A minibinder for a Nicotiana UBN2 domain-containing protein

The surface that the binder covered was a helical face of a UBN2 domain-containing protein from Nicotiana. It ran from a hydrophobic patch of methionine, tryptophan and leucine, past a stretch rich in threonine, to a region where nonpolar side chains lay among charged ones. The binder was a 63-residue chain with two helices joined by a short loop. All structures and binding changes described here were predicted by computation, and none was measured.

Target sequence: MTVVQVNNKARNLLYNAISGEEYEKISSCNTTKEMWDKLEVTYEGTNKVKETHINMLVHDYELFQMKEGESIEEMFARFNKIISDLKAFGKPYSSGDQVRKVLRSLPTTWQTKVVTLESQDLNKLSYDELRGELIAFEKTHFKKTNQEEIAKENGT

Starting binder sequence: SDEEDLSESELELRIELRNRILKDIAATEEIIRRAESKGPRAAKIKAQAERILASLEELLAKV

Backbone model:
Amino acid sequence: MTVVQVNNKARNLLYNAISGEEYEKISSCNTTKEMWDKLEVTYEGTNKVKETHINMLVHDYELFQMKEGESIEEMFARFNKIISDLKAFGKPYSSGDQVRKVLRSLPTTWQTKVVTLESQDLNKLSYDELRGELIAFEKTHFKKTNQEEIAKENGT
Amino acid sequence: SDEEDLSESELELRIELRNRILKDIAATEEIIRRAESKGPRAAKIKAQAERILASLEELLAKV
Repeated sequence: MTVVQVNNKARNLLYNAISGEEYEKISSCNTTKEMWDKLEVTYEGTNKVKETHINMLVHDYELFQMKEGESIEEMFARFNKIISDLKAFGKPYSSGDQVRKVLRSLPTTWQTKVVTLESQDLNKLSYDELRGELIAFEKTHFKKTNQEEIAKENGT
Repeated sequence: SDEEDLSESELELRIELRNRILKDIAATEEIIRRAESKGPRAAKIKAQAERILASLEELLAKV
């Protein structure tokens, strides 16, 4: 962004806040004008850094997947961090969007549970309810899968 | 008085400037905090925000 573009934006904000006569008095005071000009440039820099961070977070959201060996609680902790950061920068996702994204982020070993949940009205399934459903399923399925894997390894 | 009227107008604009600087400081500190928790991936973002914060603090000291 050029200095001219930044100065025009700051002048518009100042013009809207005070009368043209008051602005001319301030413009003749170099120290005050210099401070406003500096703030204008700095504010544009803050906005650029903020947008860069938002773009990184949106990328993280779009590519989010459950990791191999990760528990549901660990996955939700990572996802909640992304969602919390995006919300803090004014980019919240709806509960429905979050539910759908989490369901799409589960590996094929979860497909039976995903299909069951998708057969229900997803508009009535809250994000917190989804978390509870997945934790409960993991508890039961992880125990049985672990026993089956151990038995196969020890089988003659 | 006439001198106080001109001084009061400048003082009000200085107060508004200070409030806007403080607001931008708070926003910049939030960017730094969140970038720090992301580790090396956000190191450039953090470094840029820290330079902006230093500039804002210098400006605040003059107001």

In the starting model, binder L17, I21 and L59 gathered on the hydrophobic patch formed by target M35, W36 and L39. Further along the first helix, binder I31 lay against target K50 and F89, and binder R34 paired with target D85. Binder K38 and R41, around the turn, formed salt bridges with target D60. Each variant was compared with the parent sequence, meaning the best design up to that point. All substitutions were in the binder.

1. Under A27E, predicted affinity for the target went up. The alanine, on the first helix, had made no steady contact, and the longer glutamate only brushed target Y43 and T46. Elsewhere, binder R20 lost its contact with target L39. These small changes did not explain the gain, although a negative charge may have suited the neighbourhood of target K50. A27E was carried forward into the parent sequence.

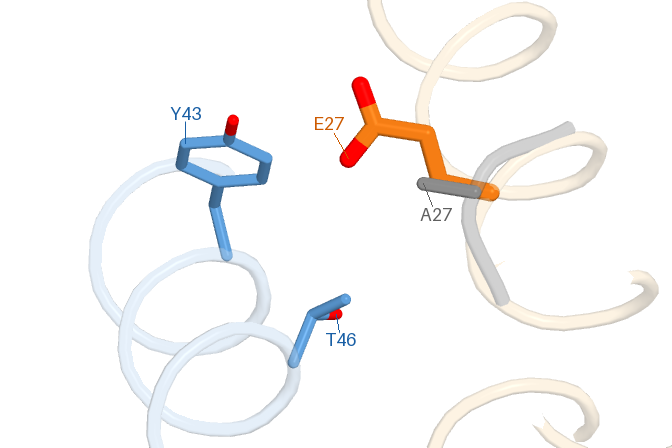
A27E beside target Y43 and T46, with the old side chain in gray, the new one in orange and the target's residues in blue. Each close-up shows one of several predicted models, with close polar atoms joined by dashes; only those that persist from model to model count as bonds in the text.

2. The I52Q substitution compromised predicted affinity. The isoleucine, on the second helix, had rested on target G45 and V49. Glutamine kept those contacts and added hydrogen bonds to target T46 and the backbone of target T42. The pose shifted, however: binder E27 gained a salt bridge with target K50 and binder I31 reached target H53, while binder R14, I21 and D24 lost their holds on target T32, L39 and Y43, respectively. In this background, the losses along the first helix apparently outweighed the new bonds.

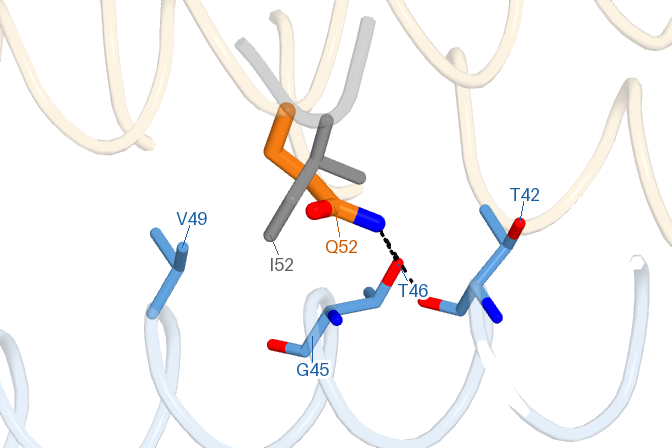
I52Q with target T42, G45, T46 and V49.

3. From what the model said, L17W likely diminished binding by a large margin. Leucine had sat on the first helix against target M35, W36 and L39. Tryptophan touched the same residues and reached target T32, but the binder moved. Binder V63 came against target M35, and the hydrogen bonds from binder R14 to target T32 and from binder D24 to target T46 were lost. The indole ring was probably too bulky for a place that leucine already filled.

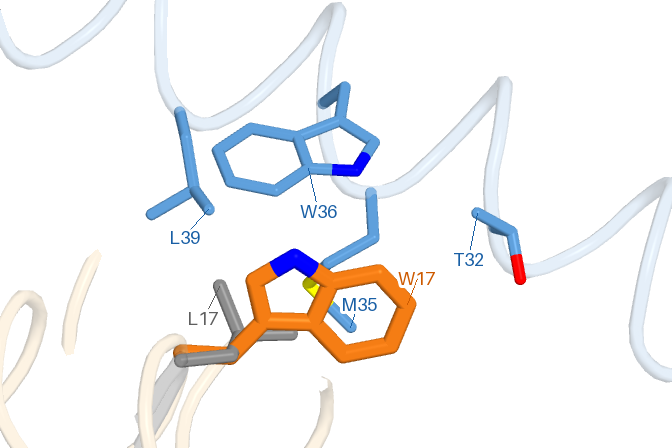
L17W with target T32, M35, W36 and L39, the old binder superimposed on the new pose.

4. Under K38F, predicted affinity held about steady. In the parent sequence, this lysine at the end of the first helix only grazed target H53, L57, I82 and D85. Phenylalanine settled against target M56 and L57, with a shift in pose. The site evidently had room for an aromatic ring, but the added nonpolar contact brought no net benefit, and the substitution was not kept.

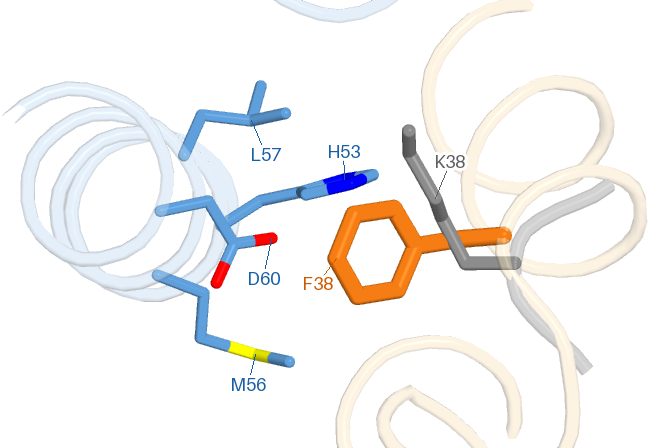
K38F with target H53, M56, L57 and D60, the old binder overlaid on the new pose.

5. The I31F substitution severely compromised predicted affinity. Isoleucine had fitted between the first helix and target K50 and F89, where the hydrocarbon stem of a lysine and an aromatic ring offered a nonpolar surface. With phenylalanine, the model could not place the binder reliably, so there were no new contacts to interpret. A plausible inference was that the site needed a particular shape as well as hydrophobicity.

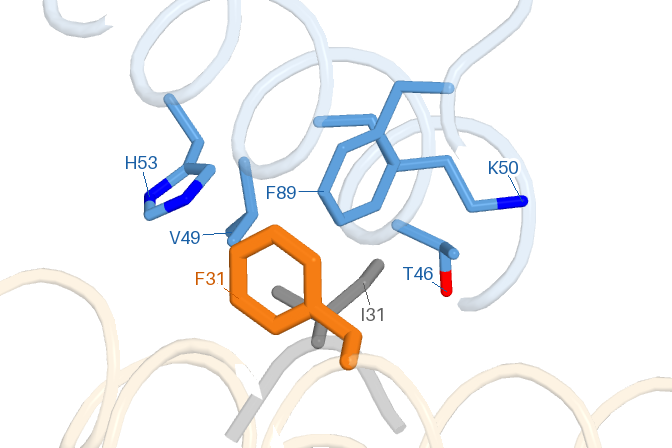
I31F with target T46, V49, K50, H53 and F89.

6. According to the model, E27S, A42V and Q48L together likely weakened binding a great deal. The original residues had all made only light contact: binder E27 with target Y43 and T46, binder A42 in the loop with target M56, and binder Q48 on the second helix with target V49. The variant had no dependable pose. It removed a charge and added nonpolar bulk at once, so the loss could not be assigned to any one substitution.

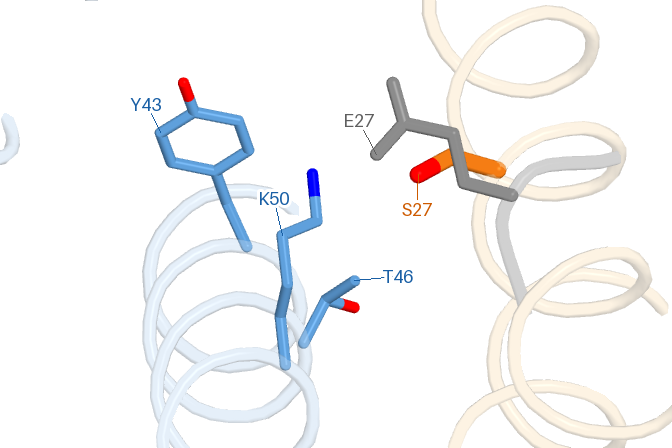
E27S with target Y43, T46 and K50.

7. Under R20W, R34L and R41K, predicted affinity fell sharply. Binder R20 had lain against target W36, binder R34 had contacted target F89 while forming a salt bridge with target D85, and binder R41 in the loop had paired with target D60. The variant's position on the target was left uncertain. Leucine could not have kept a salt bridge, whereas lysine might have, but this variant did not separate the effects of the three changes.

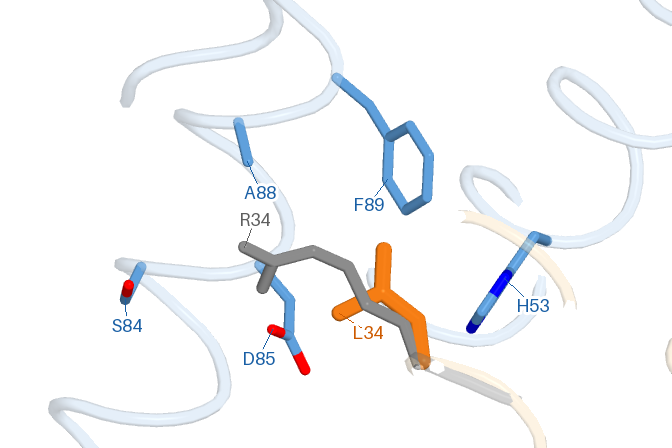
R34L with target H53, S84, D85, A88 and F89, the variant superimposed on the earlier design's pose.

8. The R14K substitution lowered predicted affinity. Arginine, early in the first helix, had hydrogen-bonded to target T32 and leaned on target M35, whereas lysine made no lasting contact. The pose shifted, bringing binder V63 onto target M35 and taking binder L17 off target L39. Since the charge was unchanged, the reach and hydrogen-bonding geometry of the guanidinium group were probably what mattered.

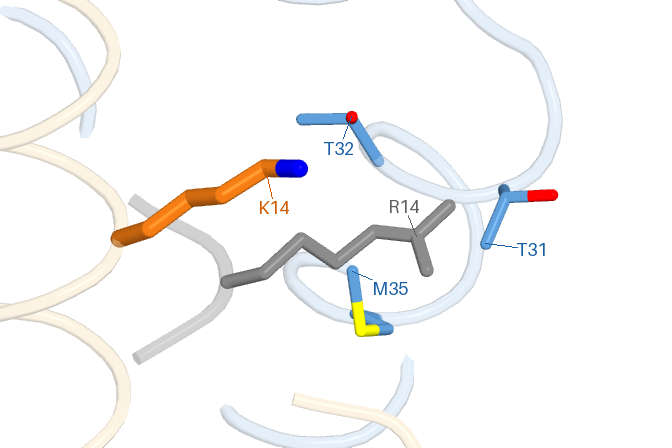
R14K with target T31, T32 and M35.

9. In the model, D24S likely diminished binding. Aspartate, midway along the first helix, had pressed against target Y43 and T46 and hydrogen-bonded to the threonine. Serine made only glancing contact with target L39 and Y43, and the return of binder R20 to target L39 did not make up for it. Serine may simply have been too small to fill the space.

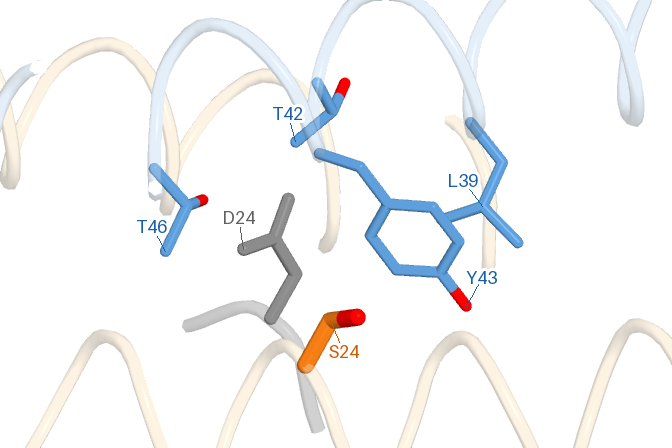
D24S with target L39, T42, Y43 and T46.

10. Under I21E, predicted affinity dropped steeply. Isoleucine, on the first helix, had covered target L39, and with glutamate the model found no convincing arrangement of the complex. The likely cause was the cost of burying a carboxylate against a leucine, which offers neither a countercharge nor a side-chain hydrogen bond.

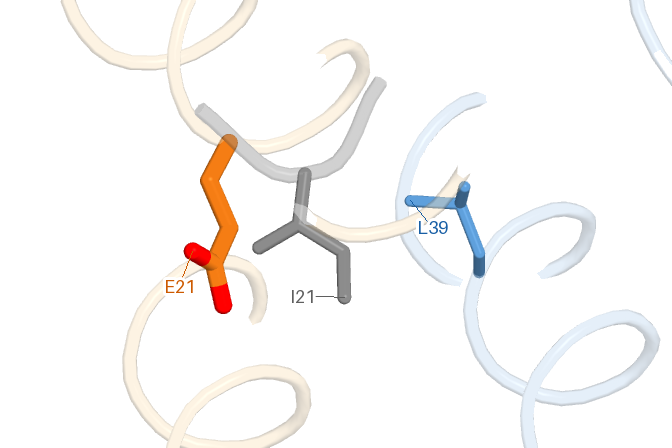
I21E with target L39, the variant overlaid on the earlier design's pose.

11. The K38I substitution greatly compromised predicted affinity. The lysine had only skimmed target H53, L57, I82 and D85, yet isoleucine left the binder without a reliable pose. So light a contact did not account for the loss. Because phenylalanine had been tolerated, removal of the charge was an unlikely explanation, and a side chain branched next to the backbone may instead have fitted poorly at the end of the helix.

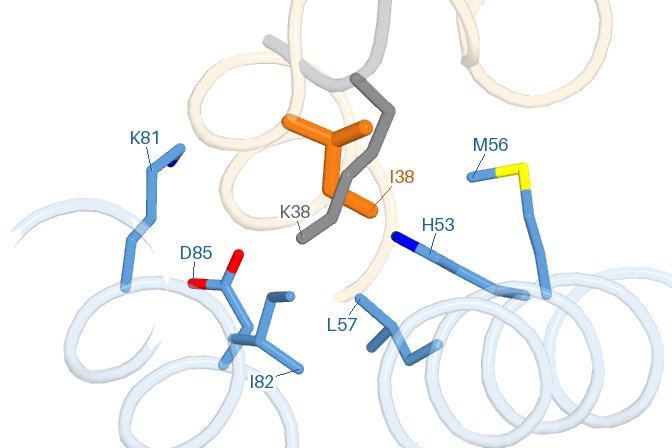
K38I with target H53, M56, L57, K81, I82 and D85.

12. From what the model said, R20F, K23R and I31V together likely diminished binding severely. All lay on the first helix, where binder R20 had contacted target W36, binder K23 had no steady partner, and binder I31 had met target K50 and F89. No trustworthy pose emerged. An aromatic ring at position 20 or the shorter valine at position 31 could each have disturbed the fit, but neither was isolated here.

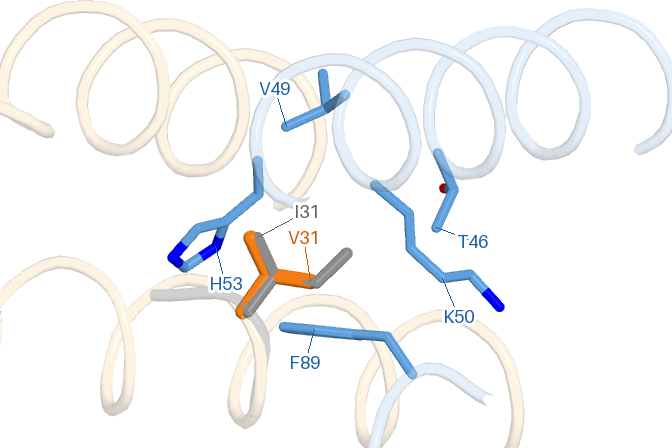
I31V with target T46, V49, K50, H53 and F89, the variant superimposed on the earlier design's pose.

13. Under R20W alone, predicted affinity went far down. Arginine had lain against the ring of target W36, and tryptophan gave no well-defined complex. A flexible, positively charged side chain can stack on an indole while keeping its tip in water, which a rigid aromatic replacement may have been unable to imitate. This substitution was enough to produce a loss like that of variant 7, so the effects of R34L and R41K remained unknown.

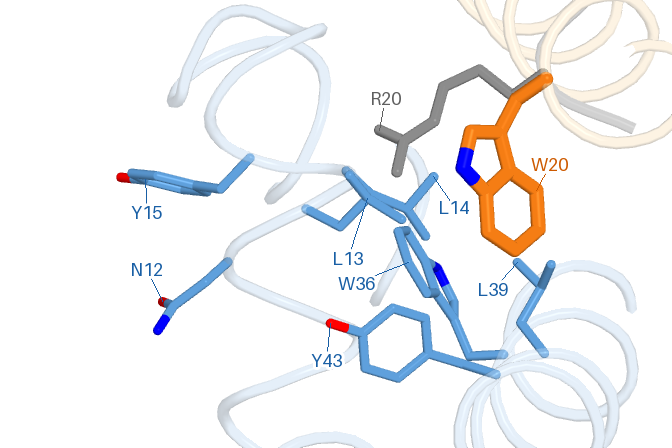
R20W with target N12, L13, L14, Y15, W36, L39 and Y43.

14. The D24V, I45N and I52Q substitutions together boosted predicted affinity, and the pose shifted. Binder V24 kept the aspartate's contact with target Y43 and T46, without its hydrogen bond. On the second helix, binder I45 had covered target T52, H53 and M56, whereas asparagine sat against target V49 and T52 and hydrogen-bonded to the backbone of V49. Binder Q52 rested on target G45 but gave up the isoleucine's contact with V49. No single change could be credited. I52Q had been unfavorable alone, so either its effect depended on the other changes or they outweighed it. All three entered the parent sequence.

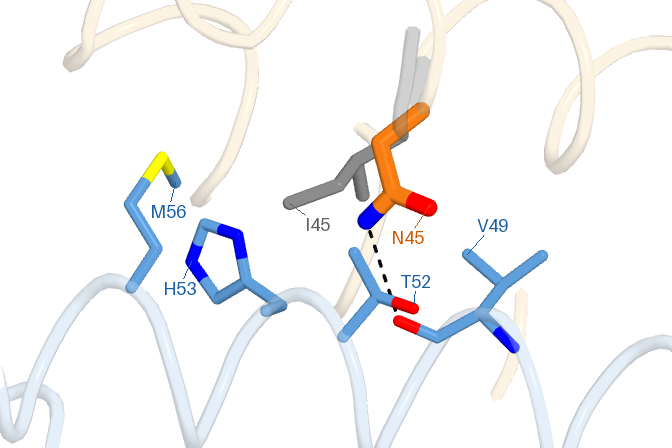
I45N with target V49, T52, H53 and M56.

15. According to the model, S37T likely had little or no effect on binding. Serine, near the end of the first helix, had just reached target K81 and D85, and threonine made no steady contact. Binder E36 gained a salt bridge with target K81, binder R34 met target A88 and binder N45 met target M56, while binder R41 lost its salt bridge with target D60. These changes seemed to cancel, and serine was retained.

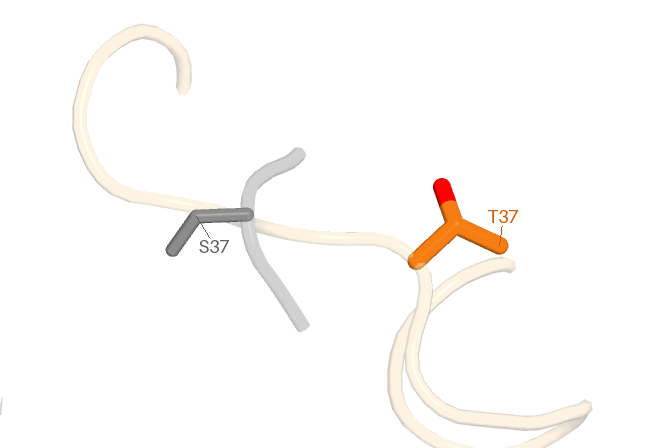
S37T, with the old binder overlaid on the new pose and no target residue near enough to be drawn.

16. Under K38Y, predicted affinity went up. In the current parent sequence, the lysine lay on target M56 and formed a salt bridge with target D60. Tyrosine spread across target H53, M56, L57 and D60 and hydrogen-bonded to D60, while binder R41 and A42 came off M56. It probably suited this mixed surface by covering the nonpolar residues and still giving the aspartate a partner. The neutral result with phenylalanine was consistent with a role for the hydroxyl, although it came from a different parent sequence. K38Y was carried forward.

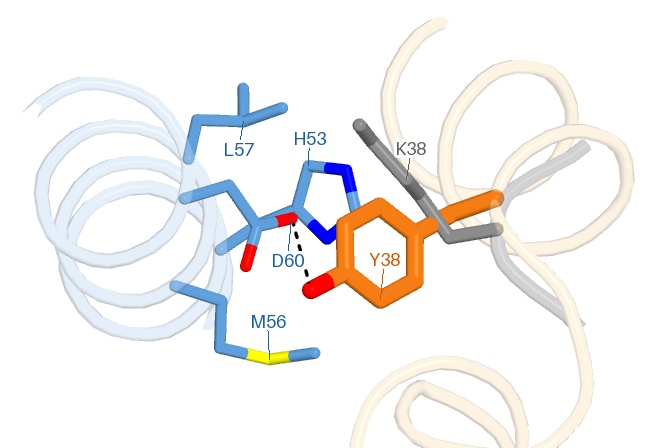
K38Y with target H53, M56, L57 and D60, the old binder superimposed on the new pose.

17. The S37E, Y38H and L56Q substitutions together compromised predicted affinity. Binder E37 replaced the serine's hydrogen bond to target K81 with a salt bridge. Binder H38 kept the hydrogen bond to target D60 and contact with H53 and L57, but no longer covered target M56. On the second helix, binder Q56 stayed against target T42, as leucine had, and added hydrogen bonds to T42 and T46. The pose shifted and binder Q52 also bonded to target T42, but binder V24, I31 and R34 lost close packing with target T46, F89 and D85, respectively. The added polar contacts apparently did not repay the lost packing, though no one substitution could be blamed.

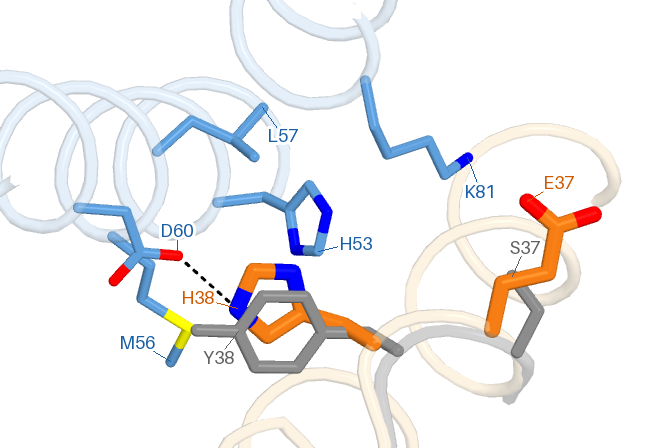
Y38H and S37E with target H53, M56, L57, D60 and K81, the old binder overlaid on the new pose.

18. In the model, L22M likely left binding about unchanged. Neither leucine nor methionine at this position on the first helix made steady contact with the target. The result fitted a conservative exchange outside the interface, and leucine was kept.

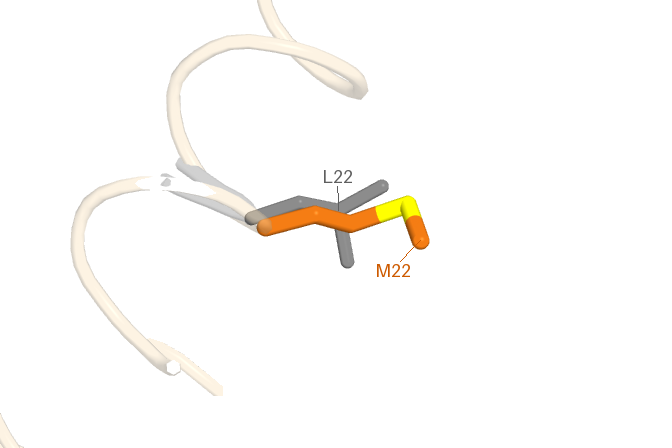
L22M, with the old binder superimposed on the new pose and no target residue within drawing range.

19. Under E27N, predicted affinity went down by a large margin. Glutamate had only brushed target Y43, and asparagine had no steady contact, a difference too small to explain the result. Glutamate had also outperformed alanine, so its charge or length may have helped in a way the direct contacts did not reveal. The parent sequence kept E27.

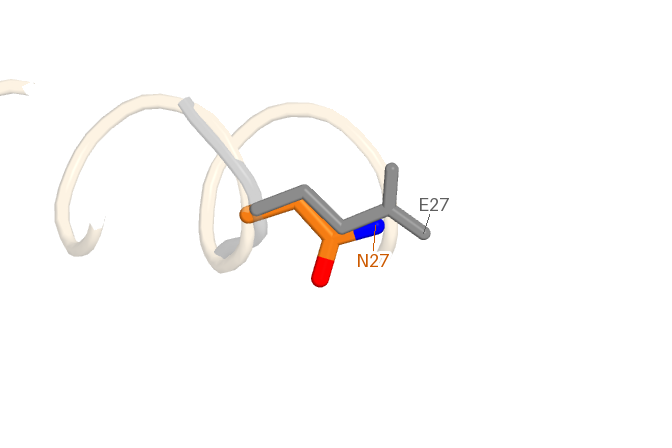
E27N, with the old binder overlaid on the new pose and no target residue close enough to be shown.

The best design overall was variant 16, which carried D24V, A27E, K38Y, I45N and I52Q. It was predicted to bind far better than the starting design, and its interface was modelled with confidence.

Final binder sequence: SDEEDLSESELELRIELRNRILKVIAETEEIIRRAESYGPRAAKNKAQAERQLASLEELLAKV

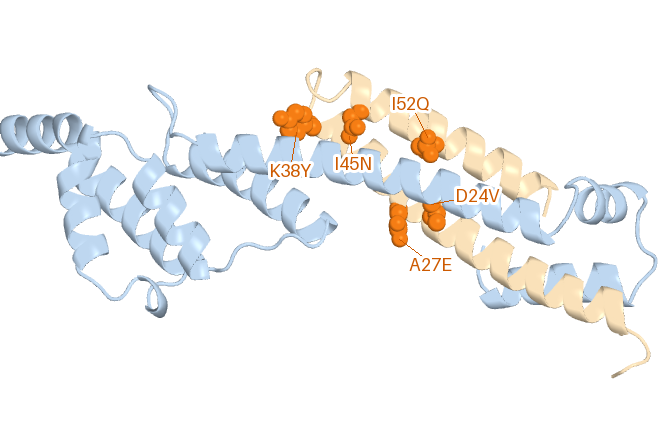
The whole final complex, with the target in pale blue, the binder in pale orange and the side chains that differ from the start as orange spheres.

The predictions favored a binder that covered target M35, W36 and L39 with medium-sized aliphatic side chains, supplied by binder L17, I21 and L59. Beside these, they favored arginine at binder position 14 to reach target T32 and at position 20 to lie on target W36. In the middle of the face, the preferred design had valine at binder position 24 against target Y43 and T46, glutamate at 27 despite its slight contact, and isoleucine at 31 against target K50 and F89. At the far end, tyrosine at binder position 38 covered target H53, M56 and L57 while bonding to D60, and binder R34 paired with target D85, although that arginine was never changed alone. Binder N45 and Q52 offered amides to the target backbone at V49 and T42, but were supported only as a set with V24.

The predictions disfavored large aromatic side chains at binder positions 17, 20 and 31, a negative charge at 21, lysine at 14, serine at 24, asparagine at 27 and isoleucine at 38. Conservative changes at binder positions 22 and 37 made little difference. Extra hydrogen bonds and salt bridges were not favored when they came with a loss of packing along the first helix.